Scientist: An exposed tyrosine marks this site on a TlpA family protein disulfide reductase from Bacteroidota.

The target is MKQLTFIFLSLFCFSFAASGQKSVPDVNVKSLDGQSFNLKEYTSDPDKTYILDFWATWCSPCKKELDAISDYYEDWQAEYNVELIAVTIDNQRALPKVPGIVETKGWEYTIFAGNEEAMRTAFNFQTIPQTVIVKNGLIIFEHNGYVPGDEEELEEVMAKAKGGE

The starting nanobody is QVQLQESGGGLVQPGGSLRLSCAASGRTFSNYYMSWFRQAPGKEREFVAVAISSGGLTFYADSVQGRFTVSRDDAKNTVYLQMNSLKPEDTAVYYCAIGRYFSSEASAKYWGQGTQVTVSS

Backbone model:
Amino acid sequence: MKQLTFIFLSLFCFSFAASGQKSVPDVNVKSLDGQSFNLKEYTSDPDKTYILDFWATWCSPCKKELDAISDYYEDWQAEYNVELIAVTIDNQRALPKVPGIVETKGWEYTIFAGNEEAMRTAFNFQTIPQTVIVKNGLIIFEHNGYVPGDEEELEEVMAKAKGGE
Amino acid sequence: QVQLQESGGGLVQPGGSLRLSCAASGRTFSNYYMSWFRQAPGKEREFVAVAISSGGLTFYADSVQGRFTVSRDDAKNTVYLQMNSLKPEDTAVYYCAIGRYFSSEASAKYWGQGTQVTVSS
């Protein structure tokens, strides 16, 4: 009787953990030097938690979110083994502005460029900022938009992911 | 003070092999990206390969994919580049670079002094 109860609870808990979660899409992005990287492969380390942050140089709330996160990011890396990947969706005309903005802001994020329509389709968003948290190859959190304080929820999600939820 | 020291460069014939090493000192880098770049005479420095932390994930420039293998030994604080099937076009000064993130060569925080690789008959 106890073994059947543990089996049912284990299966039930696993079902909840898997419910509503999606795999990271198989899409390519480029470094600012033009090297191609597959996001599914790049985010495949089971020991890391990843934040995908979709932004553009023209997006004021995106830059406010990334600025707010930058105040906590070193502590988050130490506590949660997190990597933030800031994926710009800027077109070819605007993309050359990205390095200057990153330098001026002092952002120490991984920066990739993604095709706007490919990113919107793959990650199912209409507007930016779009924030996605990945653990064990699964999207465990999605948030669209930014208001000051939203970054606190990101930390809560990372804390749960560290604990194995 | 952090220092990076490359070694293992030299003169080799086309089709030959070399193994580069880059020993880091001054702190541990297990959570850092360890990369190789190269610069041929009269050209800009270009990305070659990166080892993404201790988890074994690696990426390569298209020009070296399948011929070069990057690896790391975090216990020795060292990154390696195994270069096989070398071509004259691989002639360059090879630099190791270390940083906490990866977006371009500008994101690397520490650089080695470089080691010369010359591929010529």
């Amino acid at each position: 009787m106890k073994q059947l109860t543990f089996i049912f609870l284990s299966l039930f808990c696993f079902s909840f953990a898997a419910s509503g979660q999606k795999s990271v899409p198989d899409v390519n992005v480029k470094s600012l030097d033009g090297q191609s990287f597959n996001l599914k492969e790049y985010t495949s380390d089971p020991d890391k938690t990843y934040i995908l942050d979709f932004w553009a140089t023209w997006c004021s709330p995106c830059k406010k979110e990334l600025d707010a996160i930058s105040d906590y990011y070193e502590d988050w890396q130490a506590e949660y083994n997190v990597e933030l990947i800031a994926v710009t969706i800027d077109n070819q005309r605007a993309l050359p502005k990205v390095p200057g903005i990153v330098e001026t802001k002092g952002w120490e994020y991984t920066i990739f460029a993604g095709n706007e329509e490919a990113m919107r389709t793959a990650f199912n968003f209409q507007t930016i900022p779009q924030t996605v948290i990945v653990k064990n190859g699964l999207i465990i959190f999605e948030h669209n938009g930014y208001v000051p304080g939203d970054e606190e929820e990101l930390e809560e999600v990372m804390a749960k992911a560290k604990g194995g939820e | 003070q952090v220092q990076l020291q490359e070694s293992g460069g030299g003169l080799v014939q086309p089709g030959g092999s070399l193994r580069l090493s880059c020993a880091a000192s001054g702190r541990t880098f297990s959570n850092y990206y360890m990369s190789w770049f190269r610069q041929a005479p009269g050209k800009e420095r270009e990305f070659v390969a990166v080892a993404i932390s201790s988890g074994g994930l690696t990426f390569y420039a298209d020009s070296v994919q399948g011929r070069f293998t990057v690896s790391r030994d975090d216990a020795k604080n060292t990154v390696y580049l195994q270069m096989n099937s070398l071509k004259p076009e691989d002639t360059a000064v090879y630099y190791c670079a270390i940083g906490r993130y990866f977006s371009s060569e500008a994101s690397a925080k520490y650089w080695g002094q470089g080691t010369q690789v010359t591929v010529s008959s």

Colleague: Every structure and outcome here is computed, not measured. Numbering is sequential along each chain. That tyrosine, target Tyr42, meets binder Tyr33 in CDR1 and Ile52, Leu57 and Phe59 in CDR2.

Scientist: With N31Y, L57Y and S104T, is the nanobody a stronger or weaker binder?

Colleague: Much weaker, by prediction. Binder Leu57 originally rests against target Glu41 and Tyr42, while Asn31 in CDR1 and Ser104 in CDR3 only graze the surface. Tyrosine might crowd position 57, but no reliable pose emerges to show it.

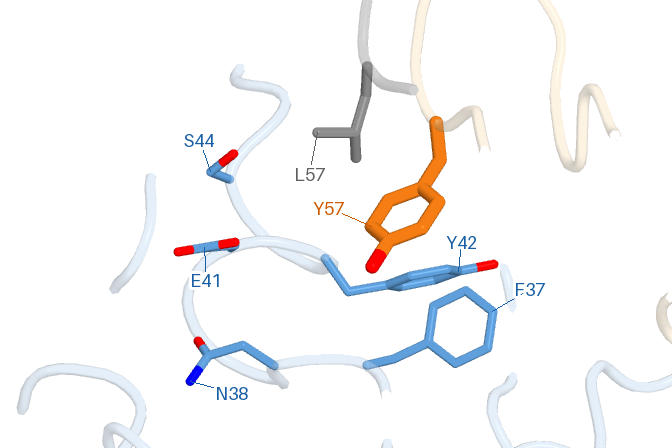
L57Y near target Glu41 and Tyr42, with the old side chain gray, the new orange and target residues blue. These views use one predicted model apiece and draw its polar contacts as dashes; the text follows the consensus of the predictions, so the two can differ.

Scientist: Is binding impaired by Y33H, L57R and Y101K?

Colleague: Yes, severely in the model, with no dependable placement. The variant replaces binder Tyr33, which hydrogen-bonds to target Tyr42 and Glu83, along with Leu57 and CDR3's Tyr101, which lies against target Glu108 through Thr110.

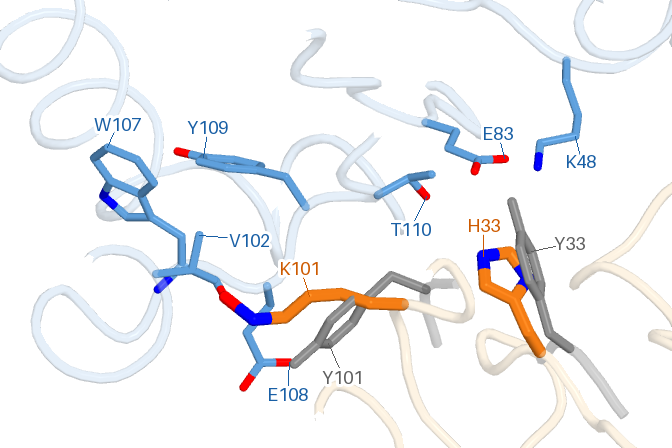
Y101K and Y33H near target Glu83, Glu108 and Tyr109.

Scientist: What do S53D and F102E do to the strength of the complex?

Colleague: They are predicted to weaken it greatly, leaving the pose uncertain. Binder Ser53 borders target Asp45, and binder Phe102 touches target Phe37, so carboxylates plausibly suit neither the acidic neighbor nor the aromatic one.

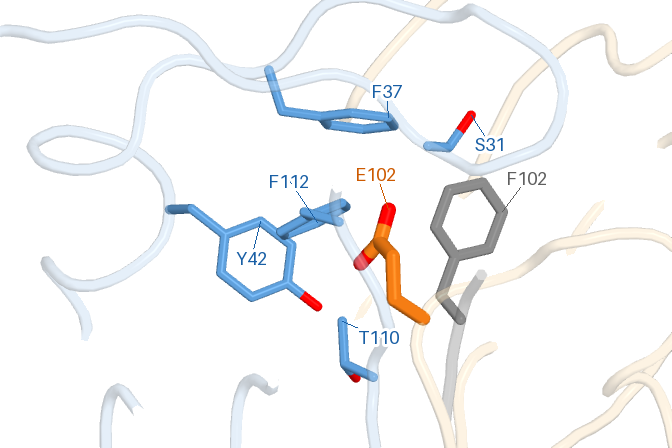
F102E, overlaid on the earlier pose, near target Phe37 and Phe112.

Scientist: Does the G55S, L57P and F59L variant improve binding?

Colleague: No, it is a large predicted regression, without a trustworthy pose. Binder Gly55 has no steady contact, but Phe59 covers target Phe37, Glu41 and Tyr42. Leucine may cover less, and proline may distort CDR2.

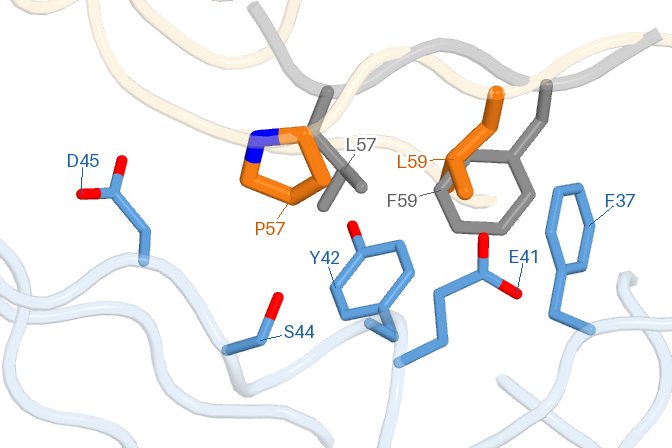
L57P and F59L near target Phe37, Glu41 and Tyr42.

Scientist: Would I52L and E105Q make a stronger or weaker binder?

Colleague: Much stronger, as modelled, and this becomes the working design. Binder Leu52 still meets target Tyr42, while Gln105 in CDR3 trades a backbone hydrogen bond to target Asp33 for packing against Leu32. Removing a negative charge near that aspartate may help, though several other contacts rearrange and neither mutation is tested alone.

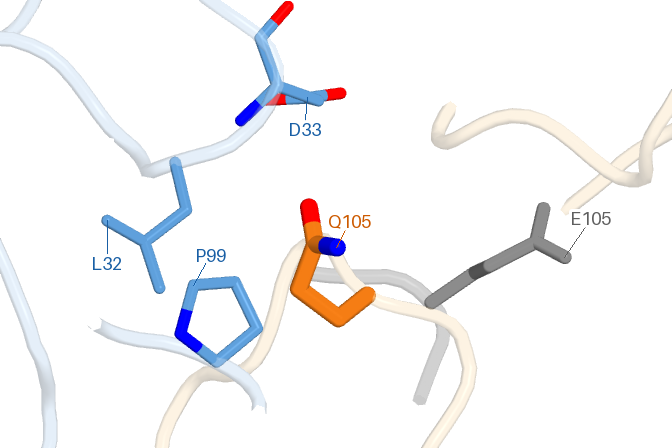
E105Q near target Leu32 and Asp33.

Scientist: Do L57N and F102Y impair binding?

Colleague: Yes, predicted binding drops. Binder Asn57 replaces glancing contacts with hydrogen bonds to target Ser44 and the Glu41 backbone. Binder Tyr102 keeps the ring's packing and adds target Tyr42, but loses a backbone bond to Thr110. Burying polar groups may cost more than the new contacts repay.

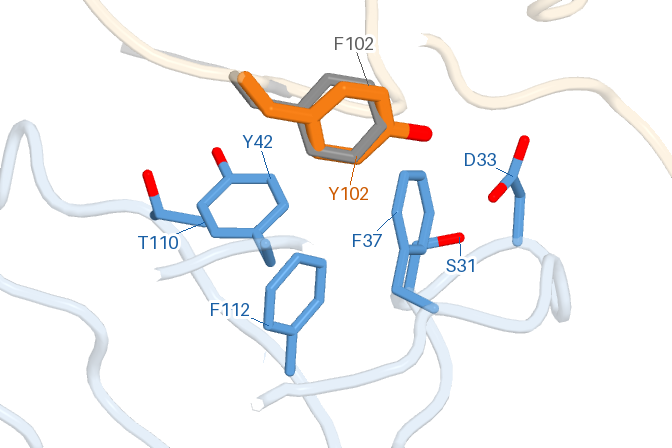
F102Y near target Phe37, Tyr42 and Phe112.

Scientist: How do S54G and Y101Q affect the complex?

Colleague: They strengthen it in the prediction, and both carry forward. Binder Gly54 now hydrogen-bonds to target Asp45 through its backbone. Binder Gln101 still lies against target Tyr109, and its amide bonds to the Glu108 backbone, where tyrosine offered only packing.

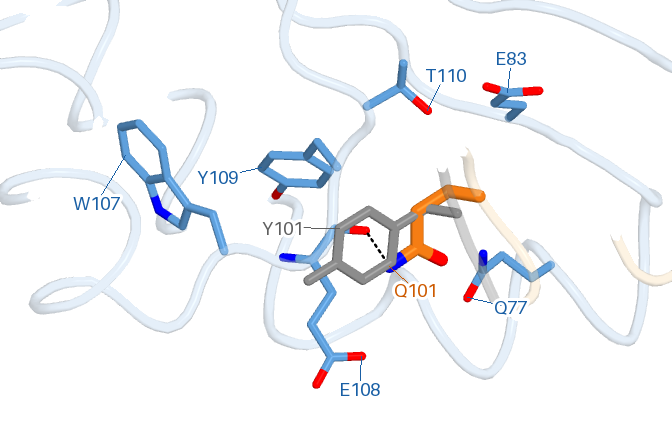
Y101Q near target Glu108 and Tyr109.

Scientist: Is Y33F with S104R an improvement?

Colleague: No, a computed regression, in a different pose. Without its hydroxyl, binder residue 33 loses the bond to target Glu83 and settles against Tyr42, Thr110 and Phe112. Binder Arg104 bonds to target Asp33 and Gln35, replacing serine's bond to the Leu32 backbone.

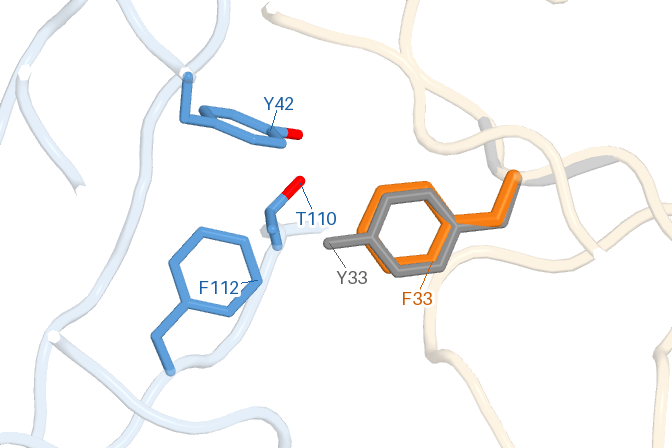
Y33F near target Tyr42, Thr110 and Phe112, with the old binder overlaid on the new pose.

Scientist: Is the binder stronger or weaker with F59L, R100M and Q105N?

Colleague: Weaker, by prediction. Binder Leu59 no longer reaches target Glu41, and binder Asn105 loses target Leu32, suggesting that both are too short. Met100 in CDR3 touches target Gln77 as arginine does.

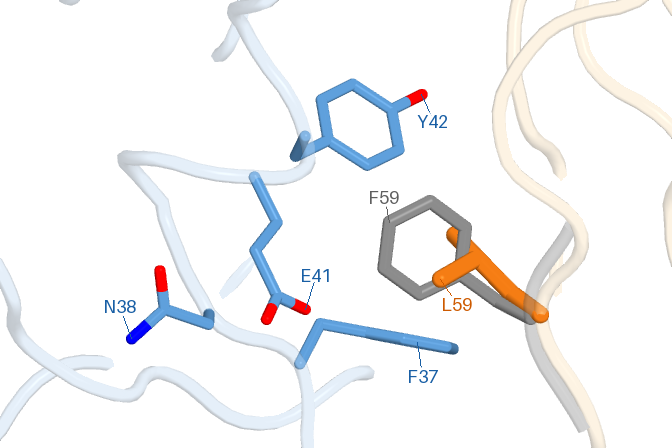
F59L near target Phe37, Glu41 and Tyr42.

Scientist: Does binding suffer with G54S and Q101G?

Colleague: Yes, heavily in the model. Binder Ser54 loses the bond to target Asp45. Binder Gly101, lacking a side chain, gives up target Glu108 and Tyr109 and only skims the surface, perhaps also loosening CDR3.

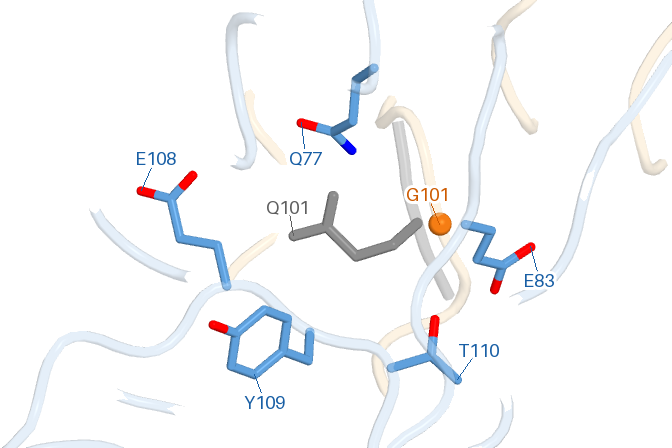
Q101G near target Glu108, Tyr109 and Thr110.

Scientist: What do F59Q and Q101E do to the complex?

Colleague: They sharply weaken predicted binding, and no credible pose remains. Binder position 59 loses the ring that meets target Phe37 and Tyr42, while position 101 gains a charge that target Glu108 may repel.

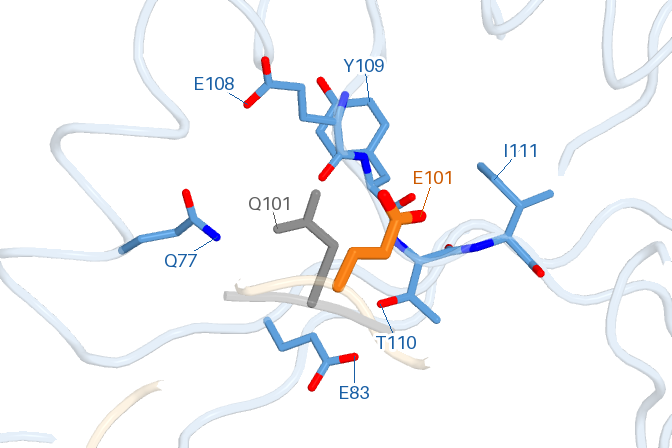
Q101E, overlaid on the earlier pose, near target Glu83 and Glu108.

Scientist: Does Y33F with G54S represent an improvement?

Colleague: No, a large modelled regression. Binder Phe33 touches target Glu83 but cannot hydrogen-bond to it, and binder Ser54 again lets go of target Asp45. The pose shifts, and bonds to target Gln35 and Glu108 go too, so these small polar contacts may help position the loops.

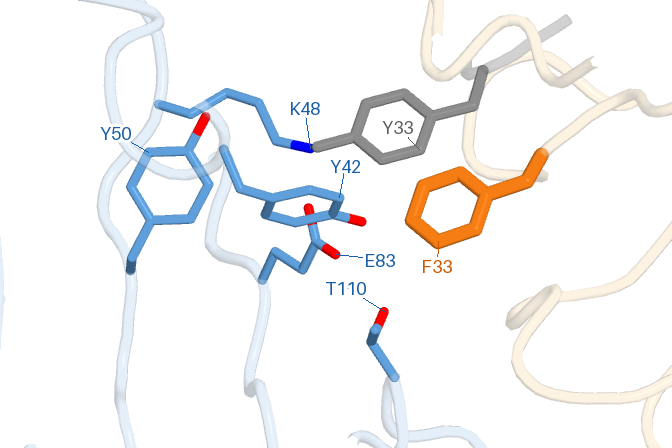
Y33F near target Lys48 and Glu83.

Scientist: Would you call the L52F and F59Y variant stronger or weaker?

Colleague: Far weaker, as computed. Binder Phe52 still meets target Tyr42, and binder Tyr59 turns packing on target Glu41 into a hydrogen bond. Elsewhere, binder Tyr33 and Phe102 lose some packing. Extra bulk may unsettle the fit, though the contacts hardly explain so large a drop.

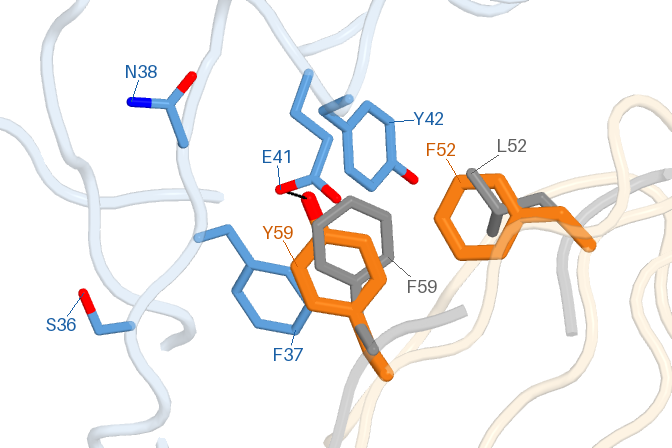
F59Y and L52F near target Phe37, Glu41 and Tyr42.

Scientist: Is binding impaired by Y33F, L57Y and F59I?

Colleague: Yes, the predicted loss is large, and the pose changes. Binder Tyr57 gains packing and bonds to target Asn38 and Glu41, but binder Phe33 leaves target Glu83 and binder Ile59 leaves target Glu41 and Tyr42. The new contacts apparently do not compensate.

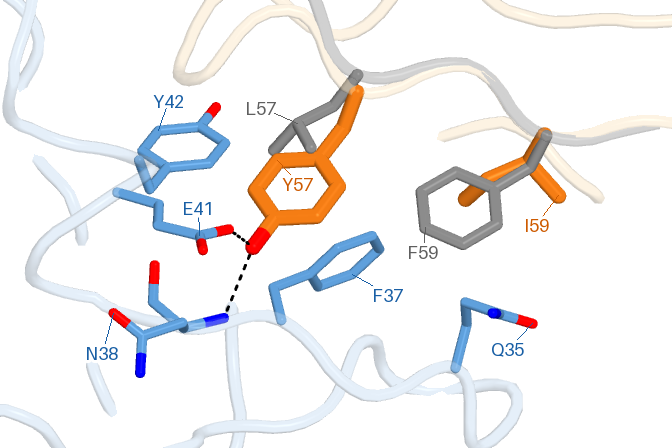
L57Y and F59I near target Phe37 and Glu41, with the old binder overlaid on the new pose.

Scientist: What do Q101K, F102V and A108F do to the strength of the complex?

Colleague: They are predicted to strengthen it, and all three CDR3 mutations join the working design. Binder Lys101 replaces a bond to the backbone of target Glu108 with a salt bridge to its side chain. The smaller binder Val102 retains target Phe37, Tyr42 and Phe112, while binder Phe108, like alanine, makes no steady contact. Charge pairing may contribute, but nothing isolates it, and lysine here fares poorly alongside Y33H and L57R.

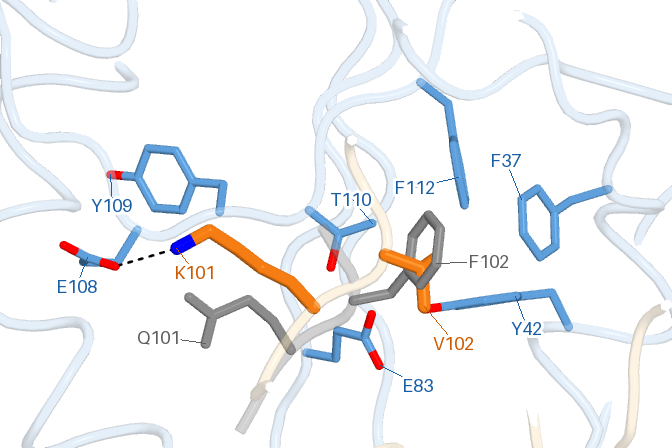
F102V and Q101K near target Phe37, Glu108 and Phe112.

Scientist: Do Y33N and G54D improve binding?

Colleague: No, the model shows a regression. The short binder Asn33 loses tyrosine's bonds to target Lys48 and Glu83. Binder Asp54 puts a negative charge beside target Asp45, which glycine merely brushes, probably causing repulsion.

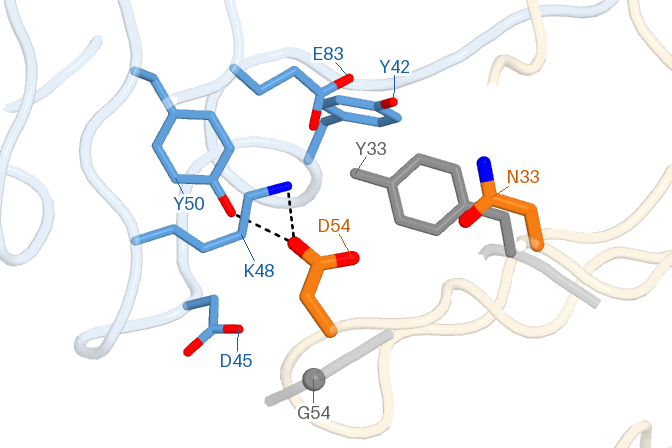
Y33N and G54D near target Asp45, Lys48 and Glu83.

Scientist: With S53R, S103Y and Q105R, is the result stronger or weaker?

Colleague: Much weaker, by prediction, although binder Arg53 gains salt bridges to target Asp45 and Asp47, and binder Arg105 gains one to target Asp33. Binder Tyr103 loses serine's bonds to the backbones of target Leu32 and Ile111. That close fit may matter more than added charge pairs.

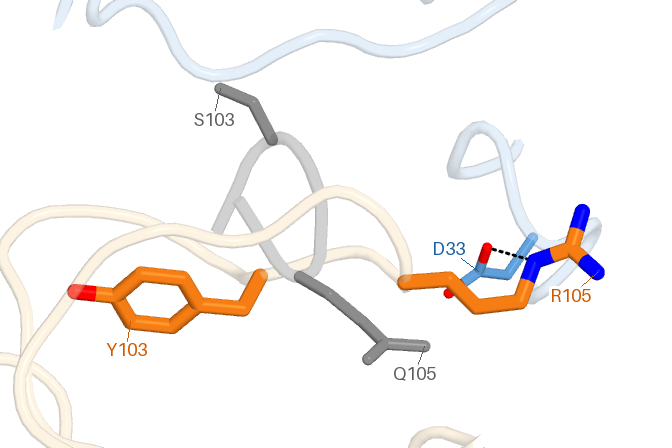
S103Y and Q105R near target Asp33, with the old binder overlaid on the new pose.

Scientist: Which design comes out best overall?

Colleague: The one carrying I52L, S54G, Y101K, F102V, E105Q and A108F. It has a confidently modelled interface and is predicted to bind far better than the start.

Its sequence is QVQLQESGGGLVQPGGSLRLSCAASGRTFSNYYMSWFRQAPGKEREFVAVALSGGGLTFYADSVQGRFTVSRDDAKNTVYLQMNSLKPEDTAVYYCAIGRKVSSQASFKYWGQGTQVTVSS

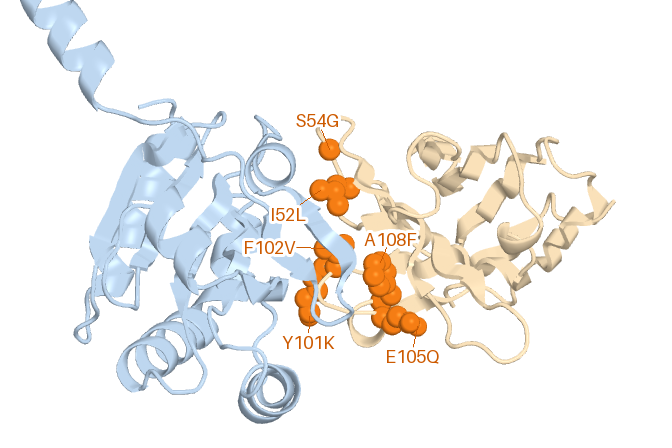
The final complex, target pale blue and binder pale orange, with mutated side chains as orange spheres.

Scientist: What does this target want from a binder?

Colleague: The predictions favor hydrophobic cover for target Phe37, Tyr42 and Phe112, supplied by binder Leu52, Phe59 and Val102. Around that patch, they favor binder Tyr33 bonding to target Lys48 and Glu83, binder Lys101 pairing with target Glu108, and a small binder Ser103 against the target backbone, with glycine at 54, leucine at 57 and neutral glutamine at 105.

They disfavor acidic side chains facing the target's carboxylates, losing the hydroxyl of binder Tyr33, replacing Phe59, or adding bulk at 52 or 103. Because the mutations come in groups, each preference remains an inference.